Scientist: Which surface of the target does this nanobody cover?

Colleague: The target is BBR47_38600, an uncharacterized N-acetyltransferase from Brevibacillus brevis. The binder lies across an acidic helix and the loop leading into it, reaching neighboring strands and a loop near the C-terminus. All structures and binding effects here are inferred by computation, not observed.

Scientist: I have both sequences, numbered sequentially along each chain rather than by an antibody scheme.

The target is: MFEVRRLQINYKTLEEFQKFREFGLEELSMKEDLEANIVENDSESPFYGIYDNDLLVARMSLYKIDGKYDRYFQPAQDYYELWKLEVLPDYRSKDYGTALVNHAKSFGAPIKTNSRCRADDFWLKMGFTPVKYNLMRDRGENPYVWLPESVELQD

The starting nanobody is: QVQLVESGGGLVQPGGSLRLSCAASGFTIYKAFMYWVRQAPGKGPEWLSHMTARFGLKKYTDSVKGRFTISRDNAKNTLYLQMNSLKPDDTAVYYCVALDFRLGGQLYWGQGTQVTVSS

Folding the sequences together gives this model.
Amino acid sequence: MFEVRRLQINYKTLEEFQKFREFGLEELSMKEDLEANIVENDSESPFYGIYDNDLLVARMSLYKIDGKYDRYFQPAQDYYELWKLEVLPDYRSKDYGTALVNHAKSFGAPIKTNSRCRADDFWLKMGFTPVKYNLMRDRGENPYVWLPESVELQD
Amino acid sequence: QVQLVESGGGLVQPGGSLRLSCAASGFTIYKAFMYWVRQAPGKGPEWLSHMTARFGLKKYTDSVKGRFTISRDNAKNTLYLQMNSLKPDDTAVYYCVALDFRLGGQLYWGQGTQVTVSS
């Protein structure tokens, strides 16, 4: 069982994030997001990670979204945006990604993510399902959702 | 009521210049990640450049580096894209896109402005 830790927004975590490679400009990088918030360190960190012998080997960003912005779930409610999830190459296929997703599920609210870079199979294996695409809501994204038993998709 | 309104597009000859503006309302661009994205007919969106929240660090995709400059005026709550040395391949609808975590972590898109580079 892996221990998932909430990461602090500071320069130590920023240094640890340097080991993760990020591709393209089409989405907010976790490193850029963390760096932008170091000065105003006034909100709960959205960052979670797993260490192996003091090395950060897997990371996730998970943002709590106020239900007044909810366009995915019925009834409208607070939910989580799982923005990015990354595992260092040498540590892939060892359930680190699954551990991060299970941590996100443990909060008990619905989860929305954007499936990127041929990740559809991973999200399907994690019990996520694609939404019916809506251009006004979903432009630039490929949304997948995970639903607790009492929650339905808004249609 | 987040709103992004792009302007400054038009018809320009190859080698020419244009400056695009994106007027934002309903949030403070200083606290948001701000992006320029273009979409040519029959192609997917291409993410060109962004400024990070607060520090305003600038990033560019390779196809526009050295030709395009992103900037912002926080007092006017406006994002800019200065486009120099324009090529026919730059023809597209240009969109301003915002991400502000207080707005729920979703992307907000403007309506776009057309840029046409033609001899």

How do they fit together?

Colleague: CDR1 and CDR2 meet the target's L28 and the helix face from E32 to E40. CDR3 extends to the target's Y63, R71 and W83, while framework residues touch its L25, E26 and R139. Each trial is compared with the parent, the best design up to that point.

Scientist: What does the first trial, F33M/F55W, do?

Colleague: Predicted affinity decreases sharply. In the parent, F33 of CDR1 rests on the target's L28, E32 and A36, and F55 of CDR2 on its E35 and V39. The variant has no reliable bound arrangement. Methionine gives up a flat ring and tryptophan demands more room, so either could disturb the fit along the helix.

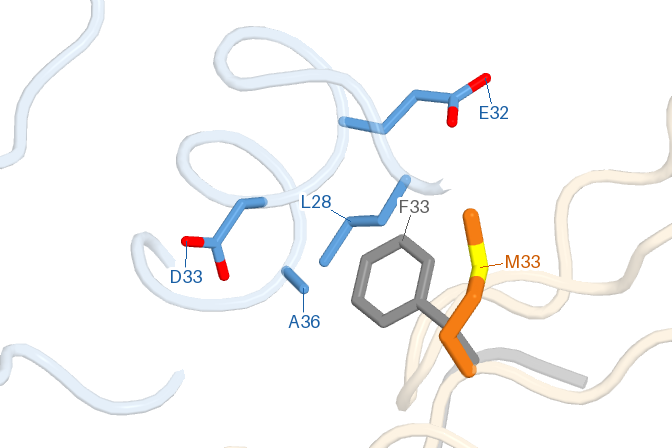
F33M beside target L28, E32, D33 and A36, with the old side chain gray, the new one orange and target residues blue. Throughout, dashed lines are the polar contacts of just the one model drawn; a bond that most other predictions lack is treated as absent in the text.

Scientist: And G105R, in CDR3?

Colleague: It is expected to help, and becomes the parent. The glycine only grazes the target's I65 and W83, whereas arginine reaches the target's Y63 and lies against it. A long side chain probably fills space that glycine leaves empty, and positive charge should suit this acidic neighborhood.

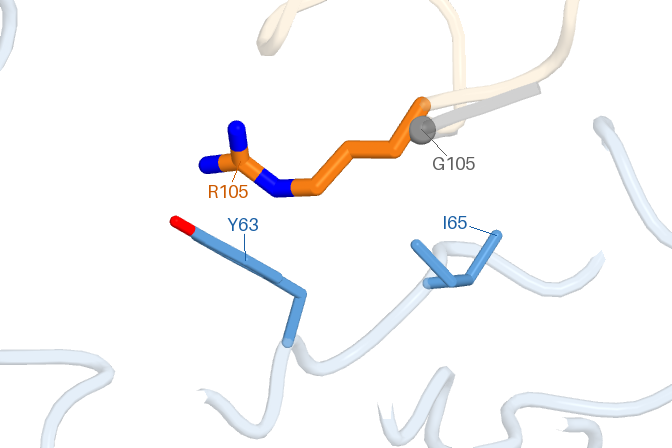
G105R with target Y63 and I65.

Scientist: How does Y35L fare?

Colleague: It brings a large predicted loss. The binder's Y35, in CDR1, makes only glancing contact with the target's L25, E27 and L28, yet with leucine the complex cannot be placed confidently. Those light contacts don't explain the size of the effect. The tyrosine may support the binder's own surface.

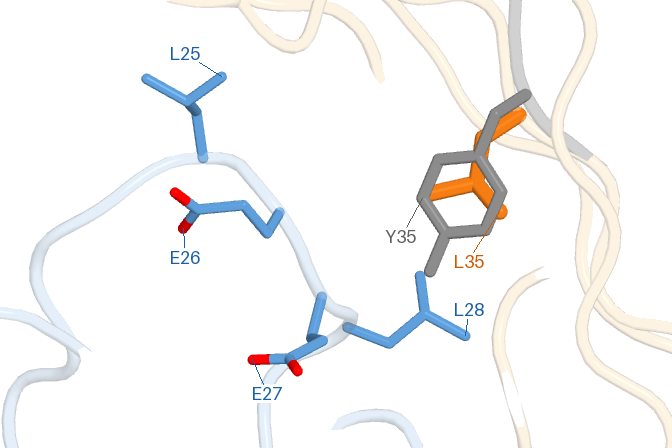
Y35L near target L25, E26, E27 and L28.

Scientist: What about H50G/F101Y?

Colleague: That pair ranks far worse. H50 in CDR2 lies against the target's E32 and hydrogen-bonds to it, while F101 in CDR3 touches the target's D33 in this parent. No dependable pose emerges for the variant. Glycine removes the hydrogen-bonding side chain, and tyrosine adds a hydroxyl that needs accommodating, but their effects can't be separated.

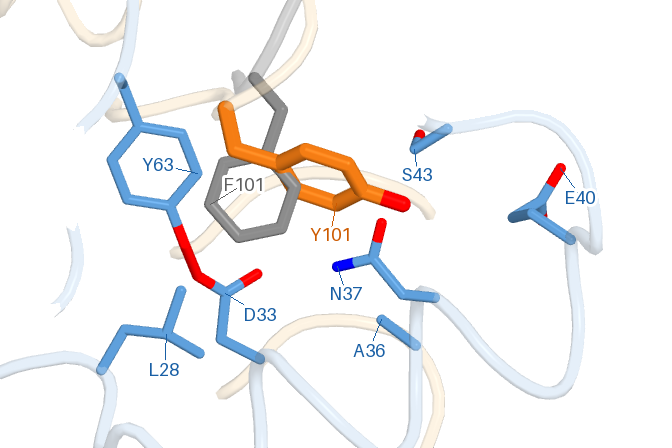
F101Y with target L28, D33, A36, N37, E40, S43 and Y63.

Scientist: Suppose the only substitution is F33L.

Colleague: It is computed to be unfavorable. Phenylalanine spans the target's L28, E32 and A36, but leucine keeps only L28. The binder's L99 also loses L28, and its Q39 loses a hydrogen bond to the target's R139. Being hydrophobic is evidently not enough here; the ring's breadth seems to bridge the loop and the helix.

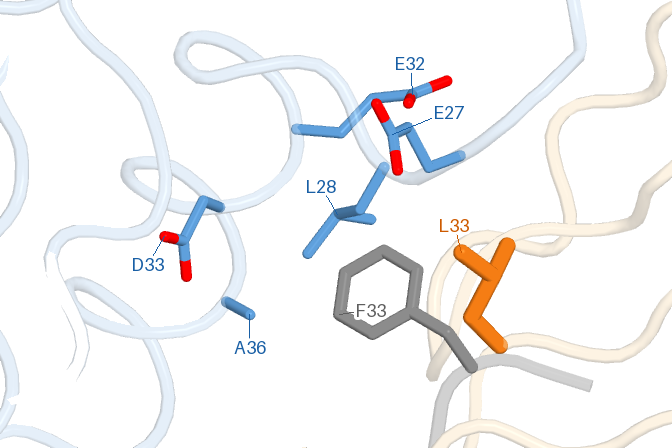
F33L among target E27, L28, E32, D33 and A36.

Scientist: What comes of R54Y/K59R, both in CDR2?

Colleague: Predicted affinity increases, and both are carried forward. R54 touches the target's V39 and forms a salt bridge with its E40. Tyrosine covers A36, V39 and E40, and hydrogen-bonds to E40. K59 only brushes the target's L25 and E32 in this parent, whereas arginine rests on L25 and makes a salt bridge with E32.

Scientist: So giving up a salt bridge can be acceptable?

Colleague: In this combination, yes. A ring can cover the helix's nonpolar patch while its hydroxyl still serves the carboxylate, though neither substitution is isolated. Elsewhere, the binder's F101 gains target N37 and E40, and its L107 gains G140, while its L99 loses L28 and W83.

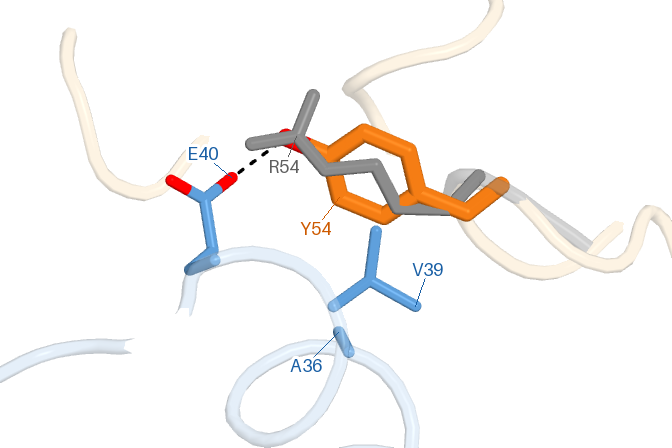
R54Y against target A36, V39 and E40.

Scientist: How does F101P compare with the new parent?

Colleague: It ranks about the same, so the parent stays. F101 lies on the target's D33, A36, N37 and E40, while proline has no persistent contact. The contacts don't account for that tolerance. Perhaps proline's restraint on the loop offsets the lost packing.

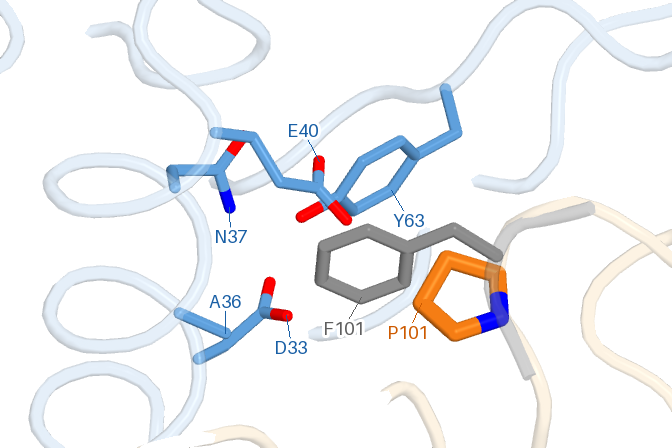
F101P with target D33, A36, N37, E40 and Y63.

Scientist: And the pair F33D/R105Y?

Colleague: It is expected to hurt badly. Binder F33 normally covers the target's L28, E32 and A36. R105 by now has a salt bridge to the target's D33, besides lying on Y63 and I65. The variant yields no trustworthy pose. Putting a carboxylate beside an acidic helix while removing a positive charge could cause repulsion, though either substitution might dominate.

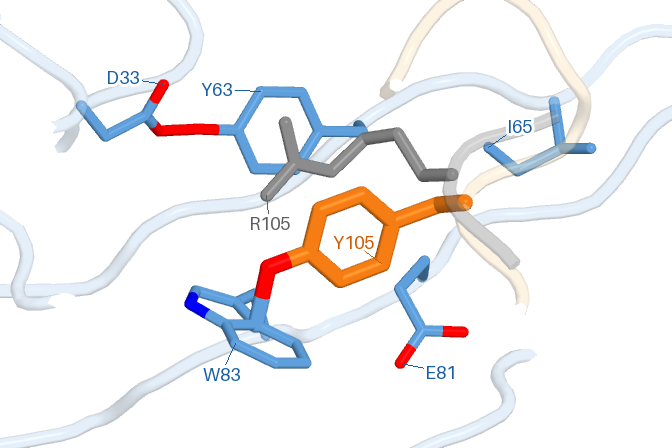
R105Y with target D33, Y63, I65, E81 and W83.

Scientist: What happens with R105F/Y108L in CDR3?

Colleague: The variant ranks worse. Phenylalanine settles on the target's Y69, giving up arginine's salt bridge to D33 and its packing on Y63 and I65. Position 108 has no lasting contact with either side chain. The binder's L99 regains target L28 and W83, and its F101 trades D33 and A36 for Y63, while its Q39 loses the bond to R139. Extra hydrophobic contact apparently doesn't replace arginine's reach and charge, although Y108L may contribute.

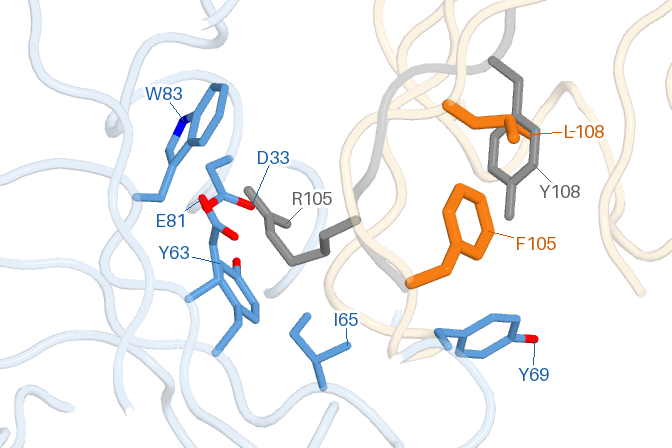
R105F/Y108L with target D33, Y63, I65, Y69, E81 and W83.

Scientist: What is the result for Y35H/L107P?

Colleague: A steep predicted loss. Binder Y35 is just in reach of the target's L25 and L28, and L107 in CDR3 rests on its G140. The variant's placement is too uncertain to read. Proline could distort the CDR3 backbone, but both replacements of Y35 accompany heavy losses, consistent with a structural role for that tyrosine.

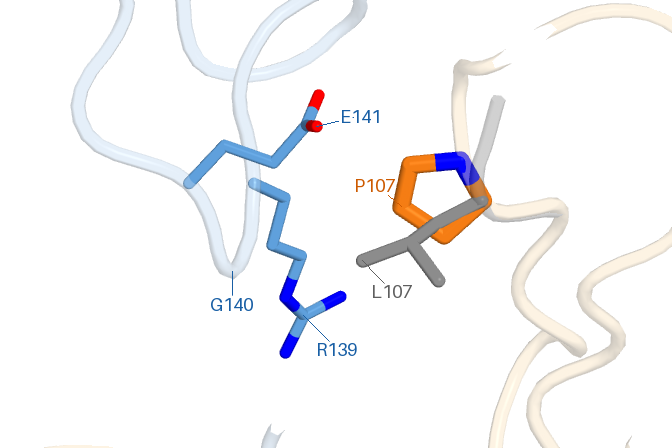
L107P, laid onto the parent's pose, by target R139, G140 and E141.

Scientist: How about Y54F/R105I?

Colleague: Predicted affinity decreases. Phenylalanine still covers the target's A36, V39 and E40, but has no hydroxyl to bond with E40. Isoleucine keeps none of R105's contacts with the target's D33, Y63 and I65. The binder's F101 also leaves A36, N37 and E40 for Y63. Both substitutions remove polar interactions, so either could be responsible.

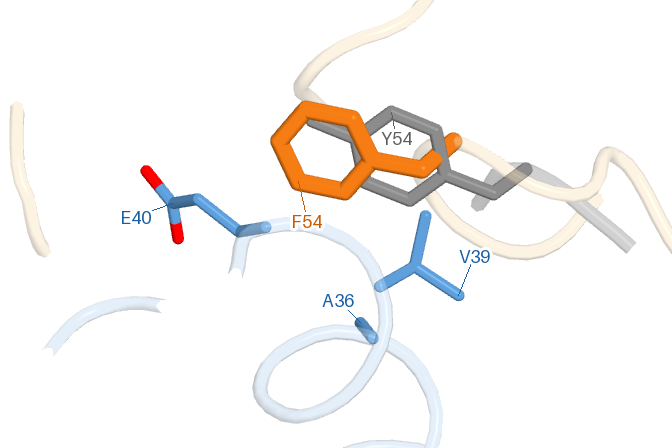
Y54F with target A36, V39 and E40.

Scientist: And R59T/Y108D?

Colleague: That is computed to be strongly unfavorable. R59 has the target's L25 and a salt bridge to E32, whereas the short threonine scarcely reaches E32. Y108 has no steady partner, and aspartate only skims the target's R71. The binder shifts: its Y35 gains target E27 and L28, but its Q39, W47 and F55 lose R139, L25 and E35, respectively. Making the binder more negative plausibly suits this surface poorly.

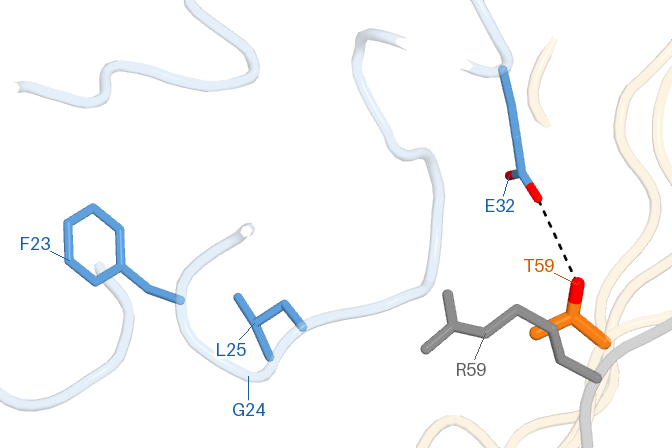
R59T near target F23, G24, L25 and E32.

Scientist: Where does F55L/G104N land?

Colleague: It gives a predicted gain and becomes the parent. Leucine keeps the target's V39 while releasing its E35. In CDR3, G104 sits loosely near the target's I65, Y69, Y79 and E81, and asparagine settles against Y69. The binder's R102 gains hydrogen bonds to target N37, S43 and the backbone of E44. Meanwhile, binder F33 loses E32, Q39 loses R139, and W47 loses L25. Replacing a flexible glycine may reshape CDR3 usefully, but the credit belongs to the pair.

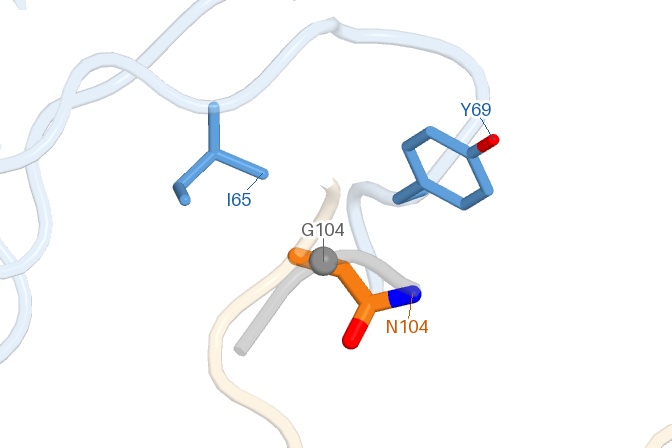
G104N with target I65 and Y69.

Scientist: What does F33A/T52S do?

Colleague: It ranks much worse. Binder F33 here covers the target's L28, D33 and A36, and alanine retains only a faint touch on L28. Serine at CDR2 position 52 meets the target's E32 just as threonine does. Binder R102 loses Y63 and the E44 backbone, and F101 loses N37. Gains on target E40 by Y54 and R102, and on L25 by R59, don't make up the difference. Given F33L, the missing ring is the likelier cause.

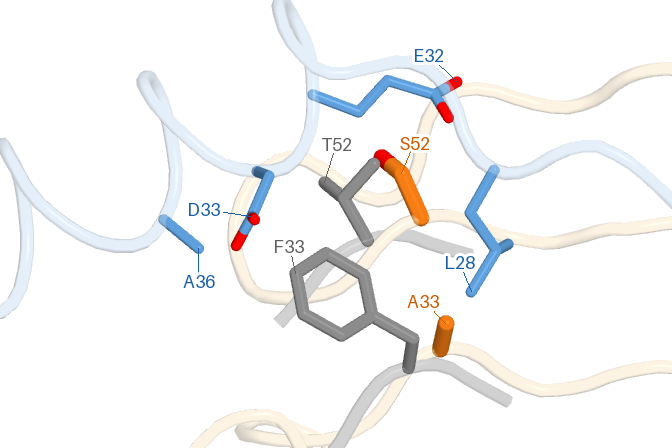
F33A/T52S with target L28, E32, D33 and A36.

Scientist: And R102H/L107E, in CDR3?

Colleague: Predicted affinity decreases greatly. R102 bonds to the target's N37, S43 and E44 backbone and lies on its Y63, while L107 rests on its G140 and E141. No convincing complex is predicted for the variant. Histidine may be too short for that network, and glutamate would bring negative charge near E141.

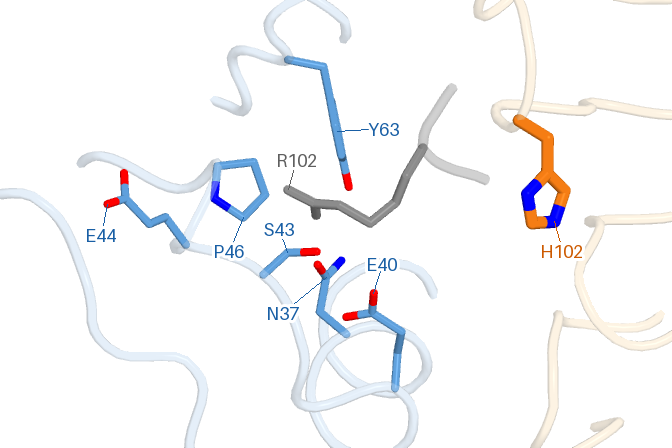
R102H, laid onto the parent's pose, with target N37, E40, S43, E44, P46 and Y63.

Scientist: Which design is best overall?

Colleague: The one carrying R54Y/F55L/K59R/G104N/G105R. It ranks far better than the start, with a confidently predicted interface.

Its sequence is: QVQLVESGGGLVQPGGSLRLSCAASGFTIYKAFMYWVRQAPGKGPEWLSHMTAYLGLKRYTDSVKGRFTISRDNAKNTLYLQMNSLKPDDTAVYYCVALDFRLNRQLYWGQGTQVTVSS

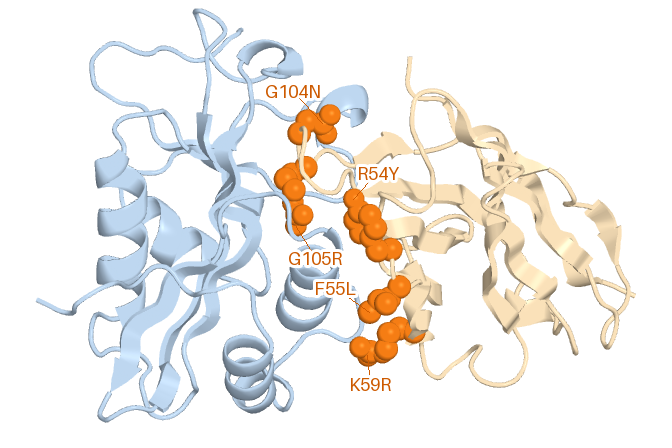
The final complex, with the target pale blue, the binder pale orange and side chains that differ from the start as orange spheres.

Scientist: So what does this target want from a binder?

Colleague: The predictions favor phenylalanine at binder position 33, bridging the target's L28 and helix, with Y35 and H50 retained nearby and H50 bonding to target E32. They favor tyrosine at 54 and leucine at 55 over the helix around target V39. Arginine at 59 is favored only as part of a pair, and has no steady contact in the final complex.

In CDR3, they favor long, positive side chains. R105 pairs with target D33 and lies on Y63, I65, E81 and W83, while R102 bonds to N37, S43 and the E44 backbone. The binder's N104 meets target Y69, and its Y95, L107 and W109 hold the loop from R139 to E141. Position 101 tolerates proline.

The predictions argue against shrinking binder F33 or replacing its Y35. More tentatively, since the evidence comes from paired substitutions, they disfavor removing the interface arginines at 59, 102 and 105 or adding acidic side chains against this already acidic surface.